Binder design against L-ectoine synthase from Nocardia

Target sequence: MIVRTIRDITGTDRQVDTDHWISKRIVLSDDDVGFSYHETTVAAGTETPLHYPDYIEAVWLIEGHGHLIDRDSETAHTLAPGTMYLLDGHERHTIIADTRLRMYCVFAPAVPPGSD

Starting binder sequence: MAKELSDEEIIKLLVKEYEKRGINYADYLESLSKEYGDDPKASEHLQRLYDTMKRIYGDDFEKLKQ

Computed backbone of the complex, before any changes:
């Protein structure tokens, strides 16, 4: 059994900061459970192109408003509290943060420590 | 080499998607700007998108506000 708080993770090597987002990694590959689990905060007013060719990602948006752009199909989806999305096709995507976003993310397979 | 989308490309895509749903994208931007008026990063971003949309659509802008 593993129990961690965001306070336990903050300021450690389980926190990754970029100009656009902060990721607090609750579960990583070192935990040896086959997936990782993150809290991610995306800065308001950012447009962040992303592509995870080696991972499936599921996202649950808790707070904020924005859009998810699927660059492969050229479609857009609204991001609002309660939105969930699953990148099961390794899609090239862009997150548009119309406000600050707070979300929870699951990756499979697990992300190594310190990874983006 | 994934290419970043320009604001113009993003605006065109979003207007198209909102039109399919019968929702006015300009109204979305205006409402969110009022709600987040005291958040400088959100406000500047939303204003920039709104101004870009007005530039792209020109005379057709009022039709988007229906």
């Amino acid at each position: 059994m593993i129990v961690r708080t965001i306070r336990d993770i903050t300021g450690t090597d389980r926190q990754v900061d970029t100009d656009h987002w902060i990721s607090k990694r609750i579960v990583l590959s070192d935990d040896d459970v086959g997936f990782s689990y993150h809290e991610t905060t995306v800065a308001a007013g950012t447009e962040t192109p992303l592509h995870y060719p080696d991972y499936i990602e599921a996202v649950w948006l808790i707070e904020g408003h924005g859009h998810l752009i699927d660059r492969d199909s050229e479609t857009a989806h609204t991001l609002a509290p309660g939105t969930m999305y699953l990148l099961d096709g390794h899609e090239r995507h862009t997150i548009i943060a119309d406000t600050r976003l707070r979300m929870y993310c699951v990756f499979a397979p697990a992300v190594p420590p310190g990874s983006d | 080499m994934a290419k970043e989308l320009s604001d113009e490309e993003i605006i065109k895509l979003l207007v198209k998607e909102y039109e399919k749903r019968g929702i006015n994208y300009a109204d979305y931007l205006e409402s969110l700007s009022k709600e987040y008026g005291d958040d400088p990063k959100a406000s500047e971003h939303l204003q920039r998108l709104y101004d870009t949309m007005k530039r792209i659509y020109g005379d057709d802008f009022e039709k988007l506000k229906q």

All structures and effects on binding described here are computed predictions, not measurements.

1. Does binding get worse or better with I10F/E17F/A42Y? Prediction: much worse. In the starting binder, I10 and E17 of the first helix rest on target I96 and A76, while A42 in the third helix grazes target A44, D98 and T99. The mutant has no reliable placement. Aromatic rings may crowd these sites, but no single replacement can be blamed.

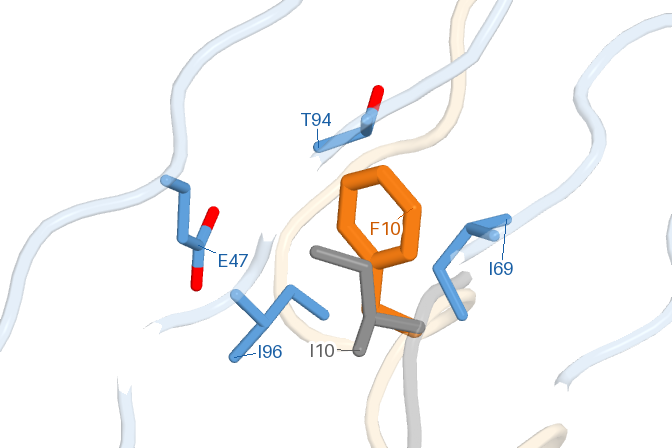
I10F near target E47, I69 and I96, with the old side chain gray, the new one orange and target residues blue. These views use one predicted model apiece and draw its polar contacts as dashes; only those that persist from model to model count as bonds in the text.

2. What does L13K/R21S/L32D do to the complex? Prediction: it weakens it greatly, leaving no dependable pose. Binder L13 lies against target I69 and E74 through A76, R21 hydrogen-bonds to target T78, and second-helix L32 meets target H65, D98 and T99. Putting charges at two greasy contacts may be costly, especially an aspartate beside target D98.

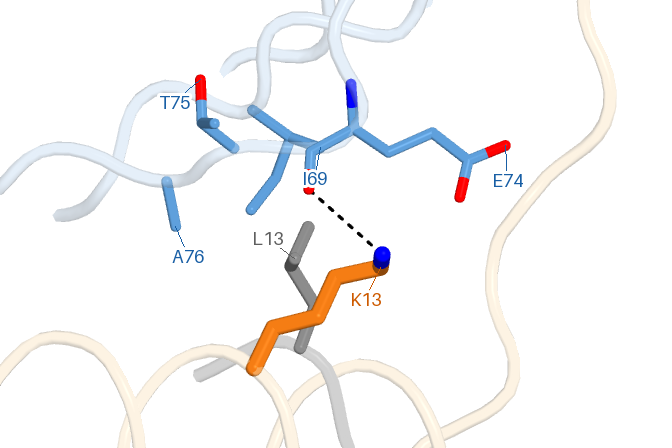
L13K beside target I69, E74, T75 and A76.

3. Before ordering K3E/E4Y/L13I, should we expect it to hurt binding? Prediction: no, it helps. In the binder's opening loop, E3 reaches target P49, which Y4 also contacts, as E4 did. I13 narrows its contacts to target T75, while binder I10 gains target E47 and I69. Tyrosine plausibly covers proline better than glutamate does, though its share is not isolated. This mutant becomes the parent sequence.

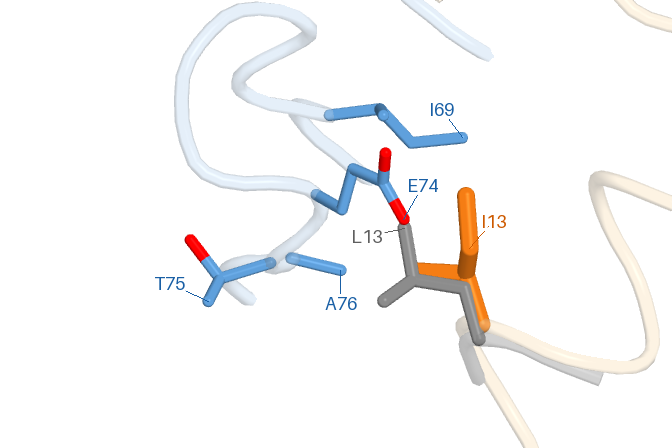
L13I beside target I69, E74, T75 and A76.

4. Does I13L/L14I/L32G weaken or strengthen the binder's grip? Prediction: neither, so the parent sequence stays. Binder position 13 shifts from target T75 to E74, and position 14 keeps target H67. G32 gives up target H65, D98 and T99, suggesting that this leucine is dispensable, unless the other replacements compensate.

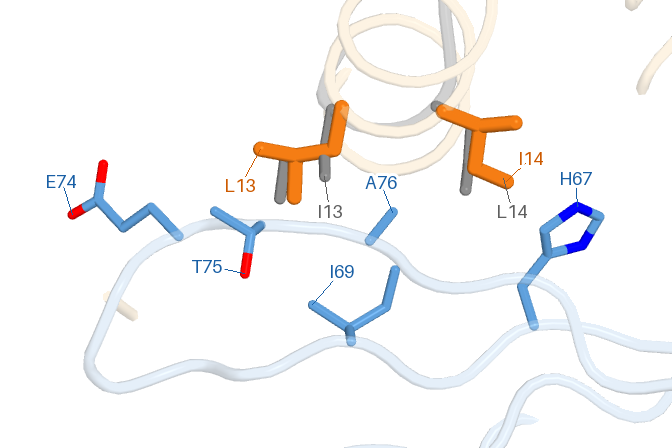
I13L/L14I near target H67, E74 and T75.

5. Is binding worse or better with I11V/L14V/K54I? Prediction: better. The smaller V14 still touches target H67, and binder I13 gains target I69 as I10 loses it. Positions 11 and 54 make no lasting target contact before or after. Subtle repacking may help, but the contacts do not explain the gain. These replacements join the parent sequence.

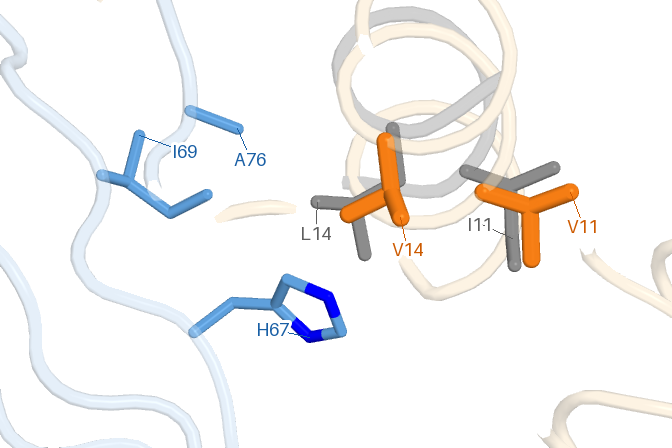
L14V/I11V with target H67, I69 and A76.

6. How does V14L/A42K/D59G affect the complex's strength? Prediction: it falls sharply. L14 keeps target H67, and position 59 stays off the interface. K42 presses on target A44 and T99, which alanine only brushes, while binder K41 and H45 lose their packing against target A44 and D98. The long lysine may displace the third helix.

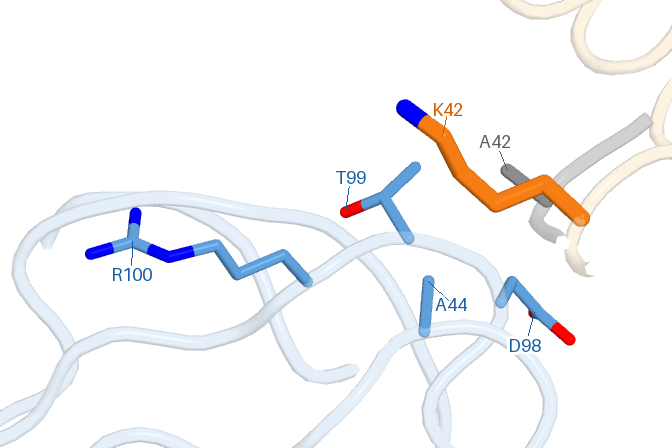
A42K beside target A44, D98 and T99.

7. Would D7S/K12R/I56L hurt binding? Prediction: no, it is essentially neutral, and the parent sequence stands. None of these positions holds the target steadily in either form. Target E47 gains a salt bridge with binder R48 but loses a hydrogen bond to the backbone of binder L5, perhaps an even trade.

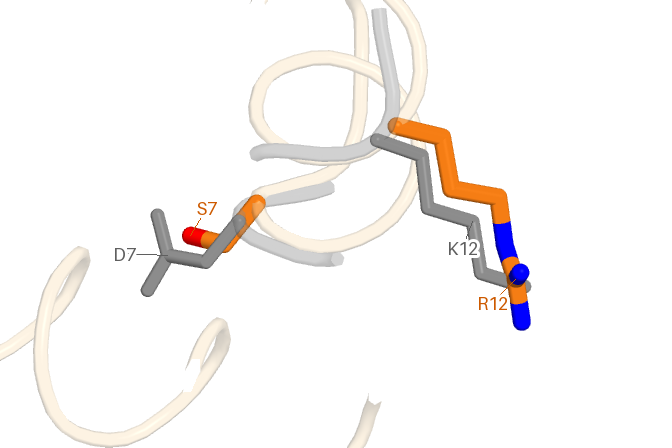
D7S/K12R, with no target residue close enough to draw.

8. Does D7S/E44A/E62D loosen or tighten the grip? Prediction: it is essentially unchanged, so nothing carries forward. These positions also lack steady target contacts. Target E47 again loses its bond to binder L5 while meeting binder I10 and H45. Removing two negative charges here seems to matter little.

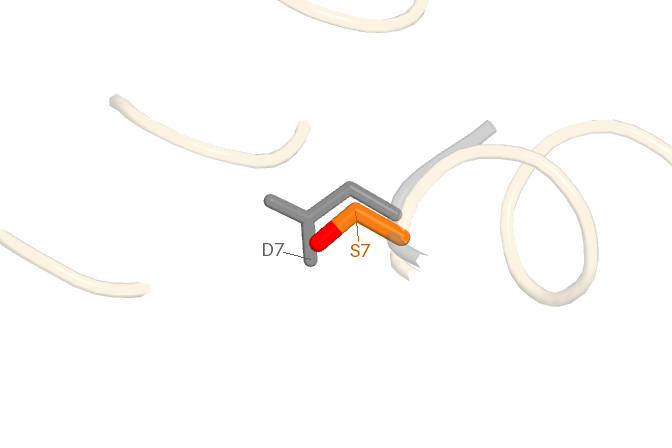
D7S, with no target residue near enough to show.

9. Does binding improve or decline with E3T/Y28R/A42L? Prediction: it declines steeply, and no trustworthy pose emerges. In the parent sequence, E3 touches target P49, and second-helix Y28 lies against target H67 and D98, hydrogen-bonding to the latter. Arginine could pair with aspartate but may not replace the ring's fit. L42 also adds bulk where alanine just reaches the target.

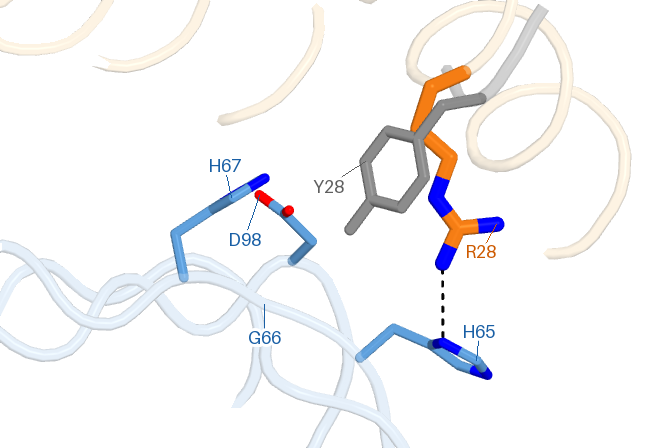
Y28R near target H65, H67 and D98.

10. What does R21Q/E44A/M53G do to the complex? Prediction: nothing notable, and the parent sequence is retained. Q21 drops the arginine's hydrogen bond to target T78, while positions 44 and 53 remain away from the interface. That bond appears optional, perhaps because water can satisfy the same polar groups.

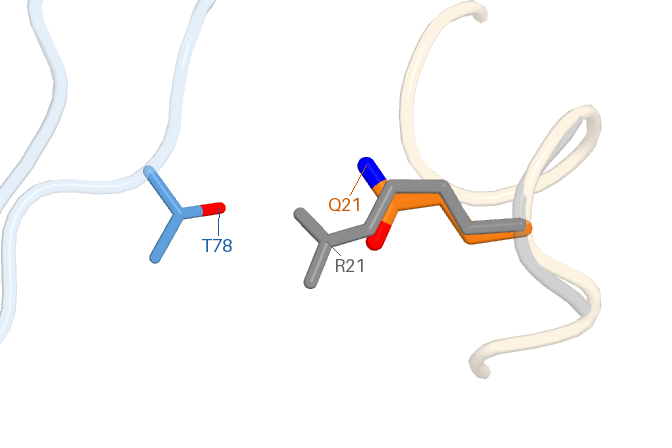
R21Q near target T78.

11. Before ordering K41V/A42K/L46H, should we expect a cost to binding? Prediction: yes, a large one. In the third helix, V41 scarcely reaches target A44, which K42 now contacts. H46 swaps leucine's packing on target D98 for a hydrogen bond to its backbone, and binder H45 stops packing there too. One polar bond may poorly repay a disturbed fit.

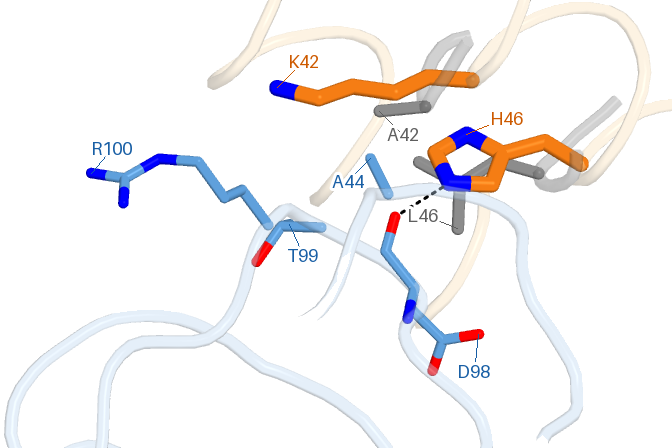
A42K/L46H beside target A44, D98 and T99.

12. Does A2I/Y4W/L32M weaken or strengthen the grip? Prediction: it weakens it. W4 keeps target P49 but trades E47 for H20. I2 reaches target P49 as binder E3 leaves it, and binder M1 loses target R71 and E74. M32 keeps target H65 but not T99. The bulkier residues may pull the opening loop out of position.

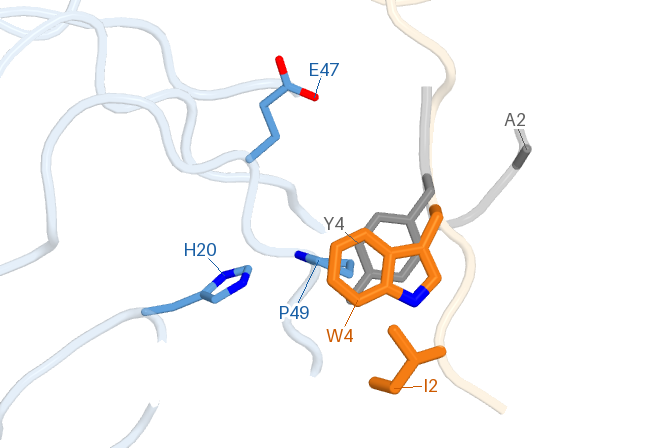
Y4W/A2I near target H20, E47 and P49.

13. Is binding worse or better with E3I/L5A/D39R? Prediction: far worse, with no reliable placement. In the parent sequence, E3 touches target P49, L5 meets target I69 and bonds through its backbone to target E47, and D39 skims target A44. Alanine retains the backbone but removes a hydrophobic contact, one possible cause among the three replacements.

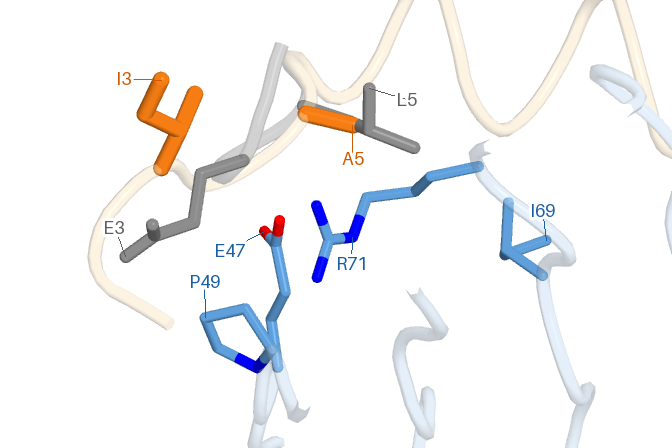
E3I/L5A laid onto the parent sequence's pose, near target E47, P49 and I69.

14. What does Y4H/I10M/Y36A do to the complex's strength? Prediction: it reduces it greatly. M10 keeps target I96 and adds E47, but H4 lets go of target E47 and P49, and A36, in the second helix, leaves target H65 and T99. Binder D7 also nears the like-charged target E47. Losing two broad tyrosine surfaces is a plausible explanation.

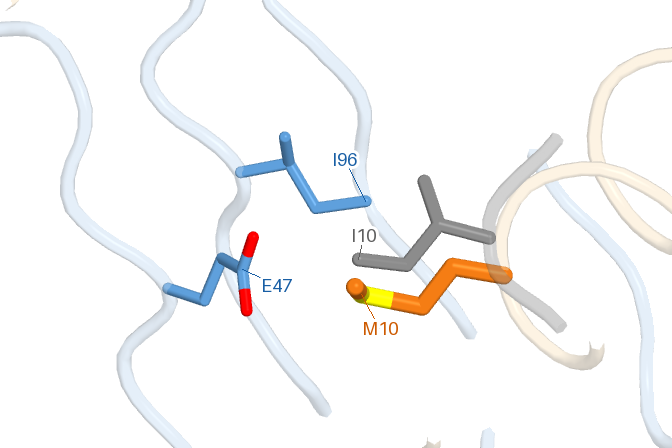
I10M beside target E47 and I96.

15. Would Y4S/R21A/A42L hurt binding? Prediction: yes, badly. S4 loses target E47 and P49, and A21 loses target T78, a bond that seemed optional in mutant 10. L42 settles against target D98 and T99, while binder Y36 and K41 lose target H65 and A44. The missing ring and crowding at position 42 may both contribute.

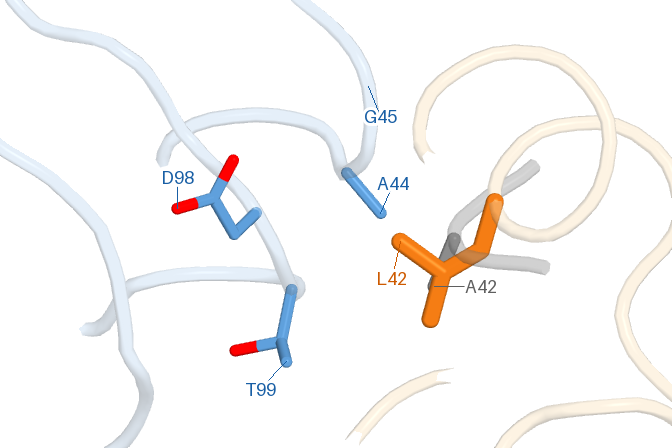
A42L near target A44, D98 and T99.

16. Does V14L/Y28R/L46Y tighten or loosen the grip? Prediction: it loosens it. L14 keeps target H67, and Y46 stays against target D98, adding a hydrogen bond to its backbone. R28, however, loses target H67 and D98 and only brushes H65, while binder L32 loses target H65 and T99. The second helix may depend on tyrosine's shape more than it could benefit from a positive charge.

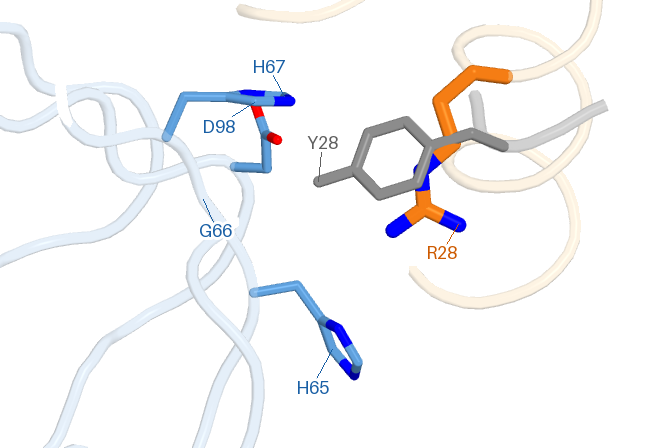
Y28R near target H65, H67 and D98.

17. Does binding get worse or better with E17Q/K41M/A42L? Prediction: much worse. Q17 keeps target A76, adds H77 and hydrogen-bonds to T78. Yet M41 leaves target A44, and as L42 meets target T99, binder Y36 and L46 lose target H65 and D98. Gains on the first helix apparently cannot offset disruption around the third.

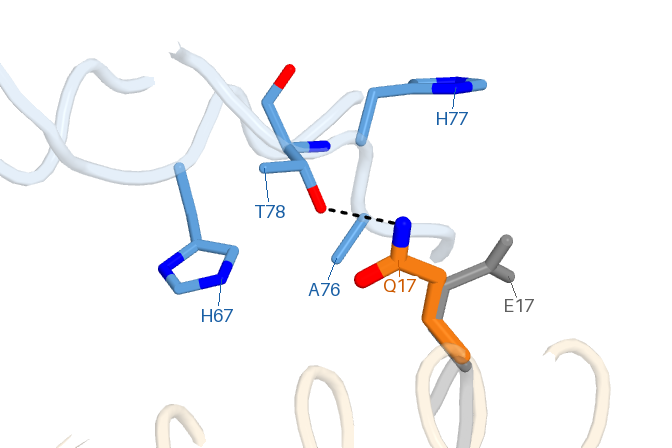
E17Q beside target A76, H77 and T78.

The best design is mutant 5, carrying K3E/E4Y/I11V/L13I/L14V/K54I relative to the start. It is predicted to bind far better than the starting binder, with a confidently modelled interface.

Final binder sequence: MAEYLSDEEIVKIVVKEYEKRGINYADYLESLSKEYGDDPKASEHLQRLYDTMIRIYGDDFEKLKQ

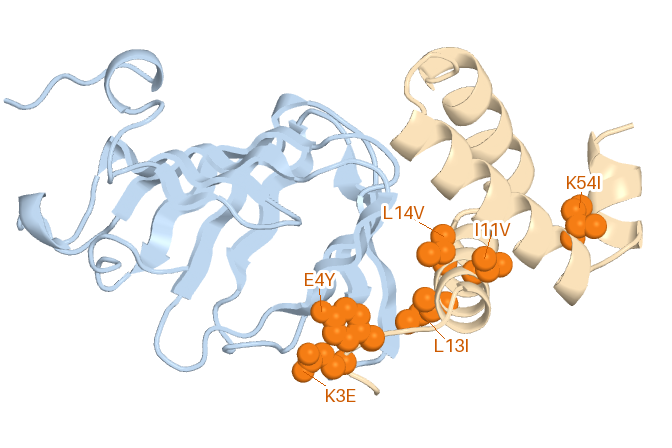
The final complex, with the target pale blue, the binder pale orange and side chains that differ from the start as orange spheres.

The predictions favor a binder that covers the target's strands and neighboring loops with closely fitting hydrophobic and aromatic side chains. In the binder's opening loop, they favor Y4 over target E47 and P49, and L5 against target I69. Along the first helix, aliphatic I10, I13 and V14 meet target I96, I69 and H67, respectively, and Y18 hydrogen-bonds to target H67. Binder Y28, H45 and L46 surround target D98, with Y28 and H45 donating hydrogen bonds, while binder Y36 covers target H65 and T99. Binder R21 and L32 appear less essential.

The predictions also favor a small residue at binder position 42, since every mutant enlarging that alanine fares far worse. They argue against replacing binder Y4, Y28 or Y36 with the residues tried, shortening L5, or placing charges at positions 13 and 32. Because replacements always come in groups, each preference remains an inference.